Side-chain swaps in a nanobody designed against a Pleurocapsales phosphorylase

The target was a phosphorylase from Pleurocapsales.

Target sequence: MLINTIVVPQGAEYQAVCRGLLKAQVDGIQVIAIPIGVRHISQVLANYSEQIDSWANVLIMGLCGSLSDSYTVQDSVLIKSCQDLNHNLIDLDAELTAKIQQKLSIDLVNALTSDRIITQAKDKLILAQQYPTTIVEMEGYSYIKELQRQGISVAMVRVVSDDLRGDLPNLNQAIDSQGNLKTLPLAISFIKQPLAAIRLIKGSLAGLKALEEITTKLFNV

Starting nanobody, numbered sequentially rather than by an antibody scheme: QVQLVETGGGSVQAGDSLTLSCAASERISSFVIIGWYRQVPGKEREPVAALDLVFLTTNYADSVEGRFTISRDNAKNTMYLRMSSLKPEDTAVYYCAALRLTDEPSFKDYWGQGTQVTVSS

Folding the sequences together gives this model.
Amino acid sequence: MLINTIVVPQGAEYQAVCRGLLKAQVDGIQVIAIPIGVRHISQVLANYSEQIDSWANVLIMGLCGSLSDSYTVQDSVLIKSCQDLNHNLIDLDAELTAKIQQKLSIDLVNALTSDRIITQAKDKLILAQQYPTTIVEMEGYSYIKELQRQGISVAMVRVVSDDLRGDLPNLNQAIDSQGNLKTLPLAISFIKQPLAAIRLIKGSLAGLKALEEITTKLFNV
Amino acid sequence: QVQLVETGGGSVQAGDSLTLSCAASERISSFVIIGWYRQVPGKEREPVAALDLVFLTTNYADSVEGRFTISRDNAKNTMYLRMSSLKPEDTAVYYCAALRLTDEPSFKDYWGQGTQVTVSS
């Protein structure tokens, strides 16, 4: 396995990846926790400036929303290309991506990076009409661009935690400008929209279990 | 009925450390958010620390960042607030709190009775 570094959102996603690696009994994989979203990416990467010289092949991992009826909660996908909301496009490393695809046998799709959580199913359908992308997440485009600028080969795997079958609670007020999830606004959103919150919780927990499992599968010998 | 019971409060000197415990009558894993609040007499109750059990993120009030740590022990059904480098300004009644998904389905918050922490200079 050529991957020596995994970049993953902090918190439960990070811990799911770490559990997956432990189950695979693999050594030598550095796991880097990042804040939610792409604000302050240069400062985030500056904190790893000493380690980044050792990053050869980087895998970005995490959860995502599905923009397509073809993918539902727990589905894992491999990303071929990623674009931002301004239609700027970047390709993942073709050779690294092909090796991961051989190991995992999962579908190859395109990703949209958003500056916000897309909580309404109707808004996901609008994005699907505006962008030729199958999933939406909050980190990919900017991290891929910056890591590739430094000569690093990058691939990305995402696991669906929310899909077109229902709405999430309004979570965007719960994410601060630093990409940290604020628990009091989160609690209020759960109380105001309990059915949507249950969907979020169940989808996130199912997605996190699948994230752990796909990590183990990728790194198991 | 979920019950939360705080222990570990008391009087200490500035610079000391103190750990508060909150025993829950239900498994900690049944909550989605757990936290600690504090209240100085005559003032509004304010958040101190919170832990989201779905996304595993922590938040701290600016005044306690770097000094306080929230944690839990699922086996003991207990959440903790480790307080270090205590200041007289940390003097307050401390409450543990939890948010739980109920069967109806809805969310309900639960609060402990509070424990006094007094920090003298």

All structures and binding outcomes described here were computed, not measured.

Round 1 combined L101I and D109Y in the binder's CDR3. L101 had packed against target I198, while D109 had no steady contact. The binder with both swaps was a much stronger predicted hit than the starting design and became the current lead. I101 still met target I198, Y109 reached target A187, and binder F107 also picked up I198. Replacing a charge with a ring able to pack plausibly helped, although neither swap was tested alone.

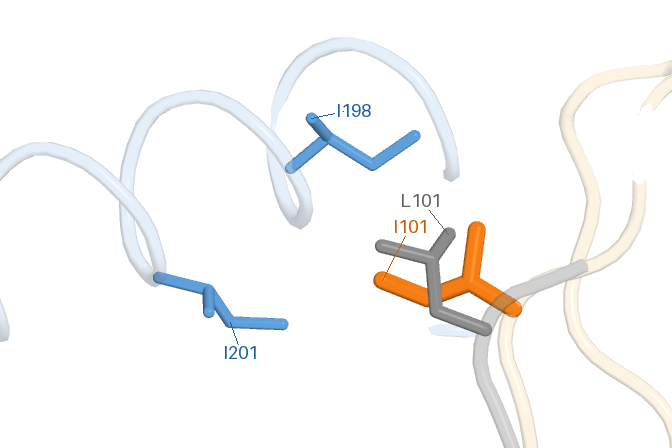
L101I beside target I198 and I201, with the old side chain in gray, the new one in orange and target residues in blue. Only one of the repeated predictions is pictured each time, with dashes for its possible hydrogen bonds; the discussion ignores those that don't recur across predictions.

Round 2 made the swap Y109S, removing the ring that lay against target A187. In this variant, the binder's modelled hold was much weaker than the current lead's. S109 made no lasting contact. Some packing appeared elsewhere, but binder N59 lost a hydrogen bond to target L181, and binder L99 and P105 let go of target I191 and I198, respectively. Serine was probably too short and polar to replace tyrosine against this helix.

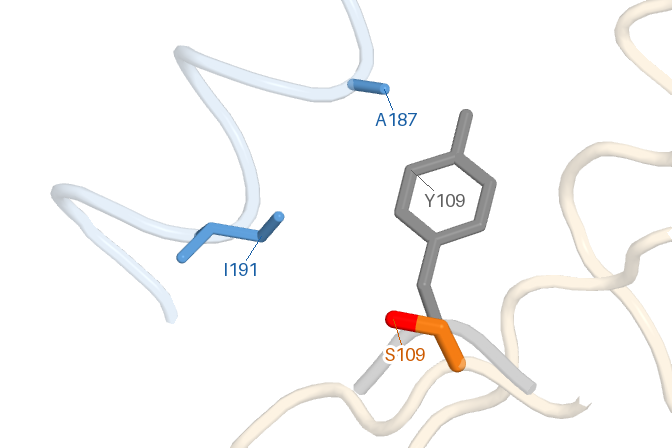
Y109S with target A187 and I191.

Round 3 introduced A50F in CDR2, where alanine had rested against target T183. The predicted outcome, relative to the current lead, was a large loss. The variant could not be placed reliably on the target, so its contacts were unknown. A phenyl ring may have overfilled a space suited to a methyl group.

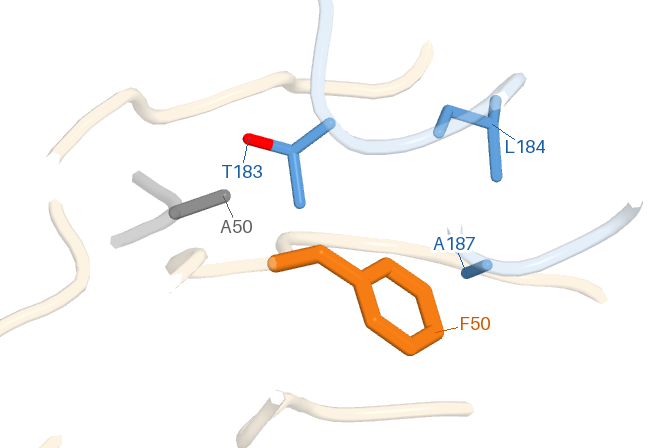
A50F with target T183, L184 and A187.

Round 4 combined F55W, T57W and F107W. F55 had formed a backbone-to-backbone hydrogen bond with target A12 and packed against L181, L186, L200 and S204. T57 had grazed target L181 and T183, and F107 had sat among target F190, I191, P194, A197, I198 and I201. This set was predicted to underperform the current lead by a wide margin. No dependable complex emerged. The bulkier indoles may have crowded the interface, but no single swap could be blamed.

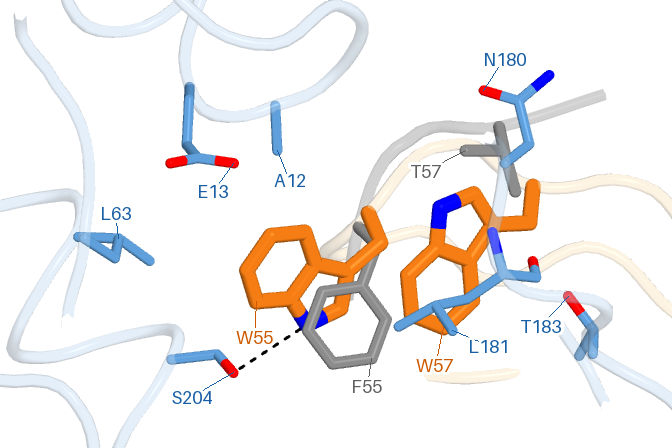
F55W and T57W with target residues including A12, L181, T183 and S204.

Round 5 brought together V54I, F107M and Y109S. V54 had touched target I201, F107 the hydrophobic target patch from F190 to I201, and Y109 target A187. After these swaps, the binder showed a large loss in computed affinity relative to the current lead. I54 added target L205, but M107 retained only target F190 and I191, and S109 had no stable partner. Reduced CDR3 packing probably outweighed the contacts gained elsewhere.

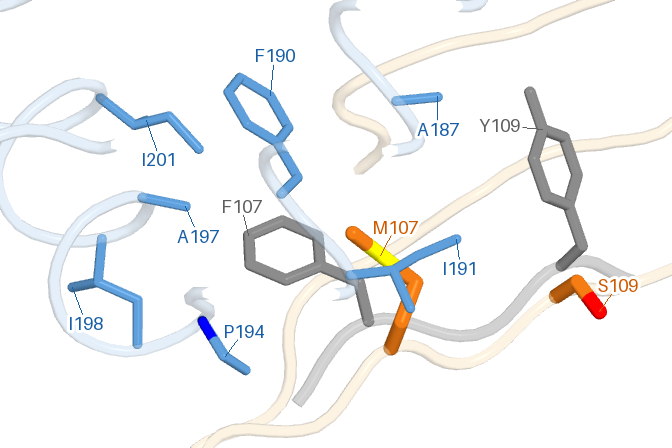
F107M and Y109S with target A187, F190, I191, P194, A197, I198 and I201.

Round 6 tested N59L, L99Y and S106G. N59 had hydrogen-bonded to the target backbone at L181 and T183 and to the T183 side chain, while packing against K182 and T183. L99 had met target A187 and I191, and S106 had brushed target P194. This binder was a much weaker predicted hit than the current lead, and its placement was uncertain. Leucine's inability to form side-chain hydrogen bonds was one possible cause.

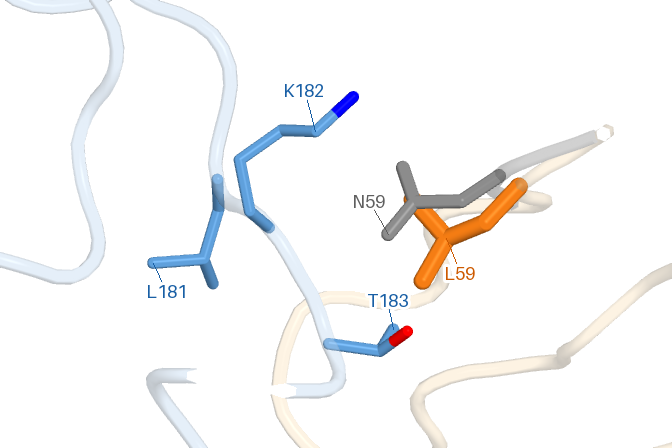
N59L, overlaid on the earlier design's pose, with target L181, K182 and T183.

Round 7 made the CDR1 swap I33L at a residue that had packed against target A187. The variant's predicted hold was far weaker than the current lead's, and no trustworthy binding geometry was found. Since the two side chains are isomers, the position of the branch seemed to matter more than size.

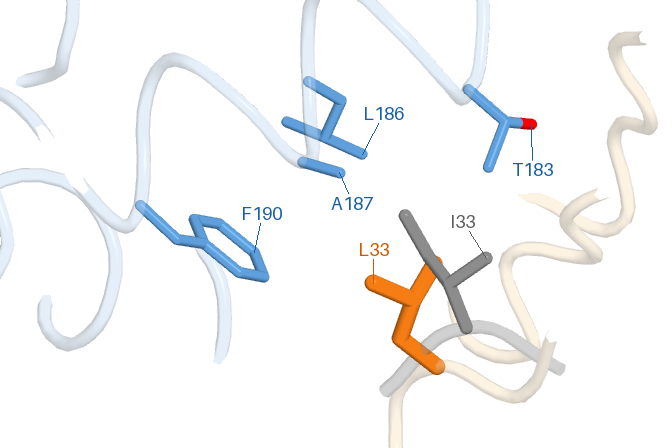
I33L with target T183, L186, A187 and F190.

Round 8 paired L99F with Y109E. Both old residues had contacted target A187, and L99 had also reached target I191. Compared with the current lead, the computed outcome was a large loss. The bound arrangement remained unresolved. Extra bulk at 99, a charge near nonpolar surface at 109, or both could have been responsible.

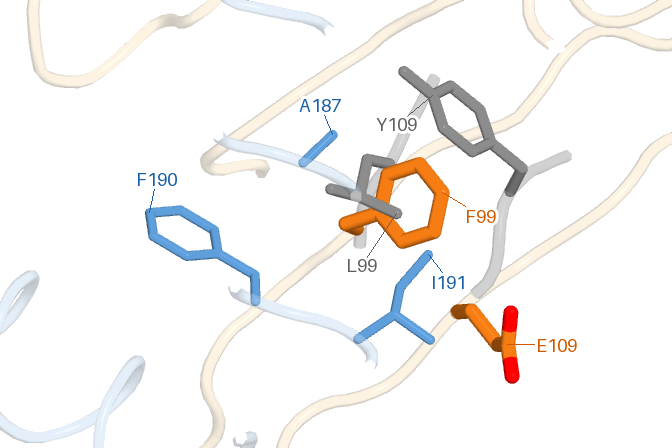
L99F and Y109E with target A187, F190 and I191.

Round 9 applied N59S to the asparagine that hydrogen-bonded with target L181 and T183. The swap was predicted to underperform the current lead. S59 kept only the bond to the target T183 backbone, although binder I33 and Y109 gained some packing. Asparagine's longer amide, both a donor and an acceptor, apparently bridged groups that a short hydroxyl could not.

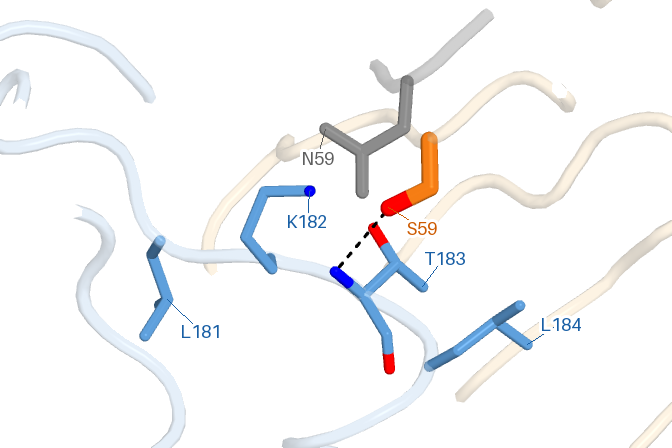
N59S with target L181, K182, T183 and L184.

Round 10 combined V54I, L56I and T57I in CDR2. V54 had contacted target I201, L56 had lain against target A12 and Q15, and T57 had only skimmed target L181 and T183. After these swaps, the binder showed a gain in predicted affinity and replaced the current lead. I54 extended to target L205, I56 kept leucine's partners, I57 packed against target L181, and Y109 gained target I191. Broader hydrophobic coverage was the likely reason, though the credit belonged to the set.

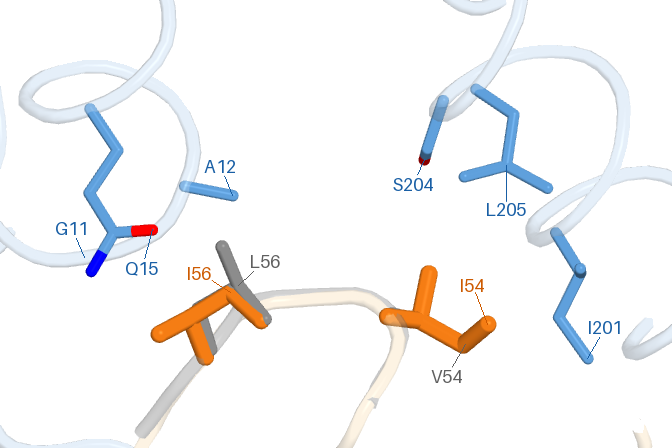
V54I and L56I with target G11, A12, Q15, I201, S204 and L205.

Round 11 introduced I56G, T58R and F107Y. I56 had packed against target A12 and Q15, T58 had lacked a steady partner, and F107 had occupied the target patch from F190 to I201. The modelled hold was much weaker than the current lead's, and the contacts could not be assigned. Lost packing at 56, a new charge at 58 and a buried hydroxyl at 107 were all possible explanations.

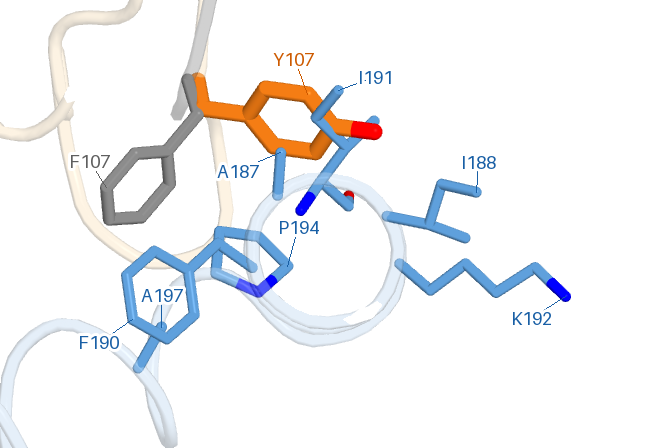
F107Y, overlaid on the earlier design's pose, with target residues including F190, I191, P194 and A197.

Round 12 made the swap F55I. F55 had bonded through its backbone to target A12 and nestled against L181, L186, L200 and S204. The predicted result against the current lead was a large loss, with no reliable model of the complex. Together with the earlier tryptophan-containing set, this suggested a site fitted to phenylalanine's size and flat shape.

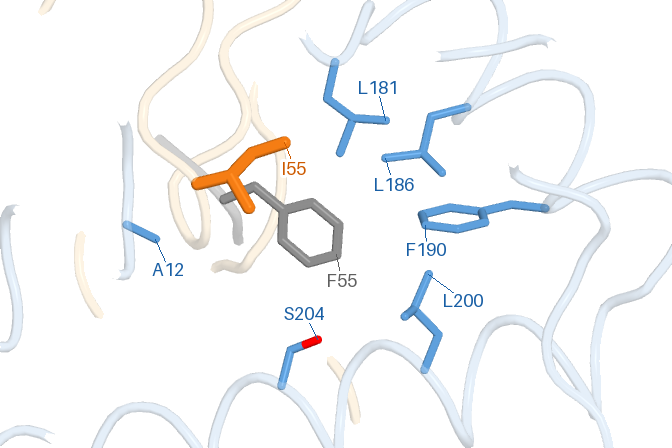
F55I with target A12, L181, L186, F190, L200 and S204.

Round 13 paired P105L with S106G. P105 had packed against target L195 and I198, and S106 had lightly touched target P194. The pair roughly matched the current lead in predicted binding and was not carried forward. L105 and G106 kept the same partners, suggesting that this part of CDR3 tolerated some variation.

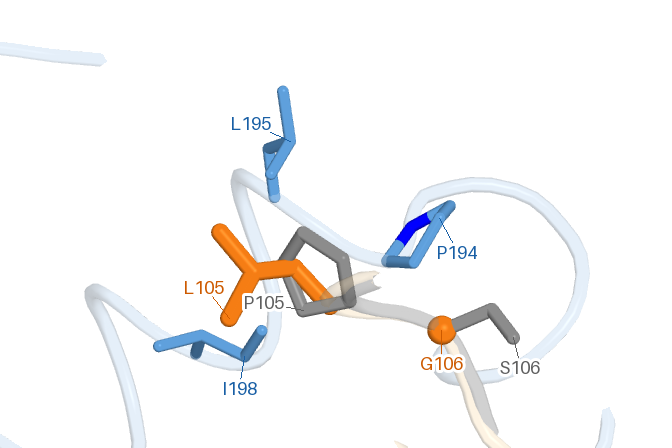
P105L and S106G with target P194, L195 and I198.

Round 14 tested I57F, where isoleucine had packed against target L181. After this swap, the binder showed a gain in computed affinity over the current lead and took its place. F57 kept target L181 and added Q10, I36 and N180, while binder I33 gained target T183. The ring probably spanned neighboring target loops beyond isoleucine's reach. Larger was not necessarily better, since tryptophan here had belonged to a set predicted to bind far more weakly.

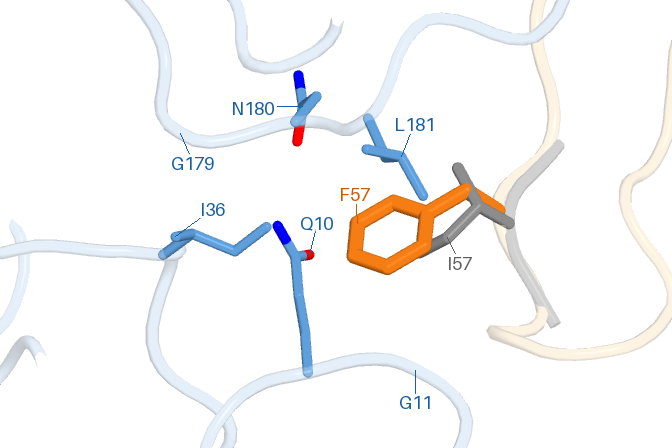
I57F with target Q10, G11, I36, G179, N180 and L181.

The best design overall carried V54I, L56I, T57F, L101I and D109Y, and was predicted to bind much more strongly than the starting nanobody.

Final sequence: QVQLVETGGGSVQAGDSLTLSCAASERISSFVIIGWYRQVPGKEREPVAALDLIFIFTNYADSVEGRFTISRDNAKNTMYLRMSSLKPEDTAVYYCAALRITDEPSFKYYWGQGTQVTVSS

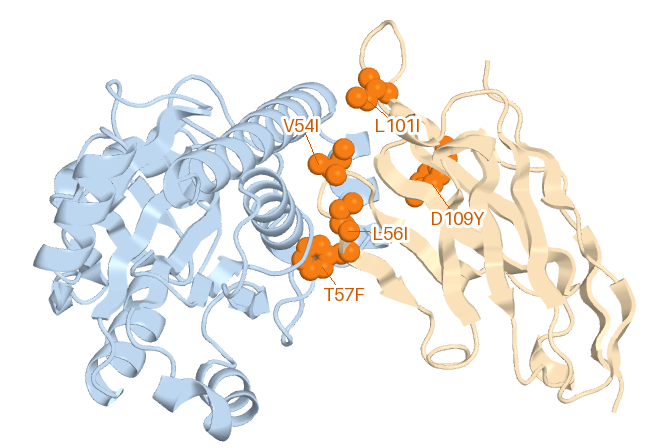
The final complex, with the target in pale blue, the binder in pale orange and side chains differing from the start as orange spheres.

The predictions favored a closely fitted, largely hydrophobic binder surface with a polar anchor. In CDR2, this meant phenylalanine at 55 against target L181, L186 and L200, phenylalanine at 57 across the target loops, and asparagine at 59 for hydrogen bonds to target L181 and T183. Isoleucines at 54, 56 and 101 were favored only as members of sets. Along the target helices, the preferred binder kept I33, L99 and Y109 around target A187, a small A50 beside target T183, and F107 in the patch from F190 to I201. Single swaps argued against a bulky ring at 50, altered branching at 33, isoleucine at 55, and serine at 59 or 109. Aromatic residues at 99 and replacements for F107 were also disfavored, though only on the evidence of combined swaps.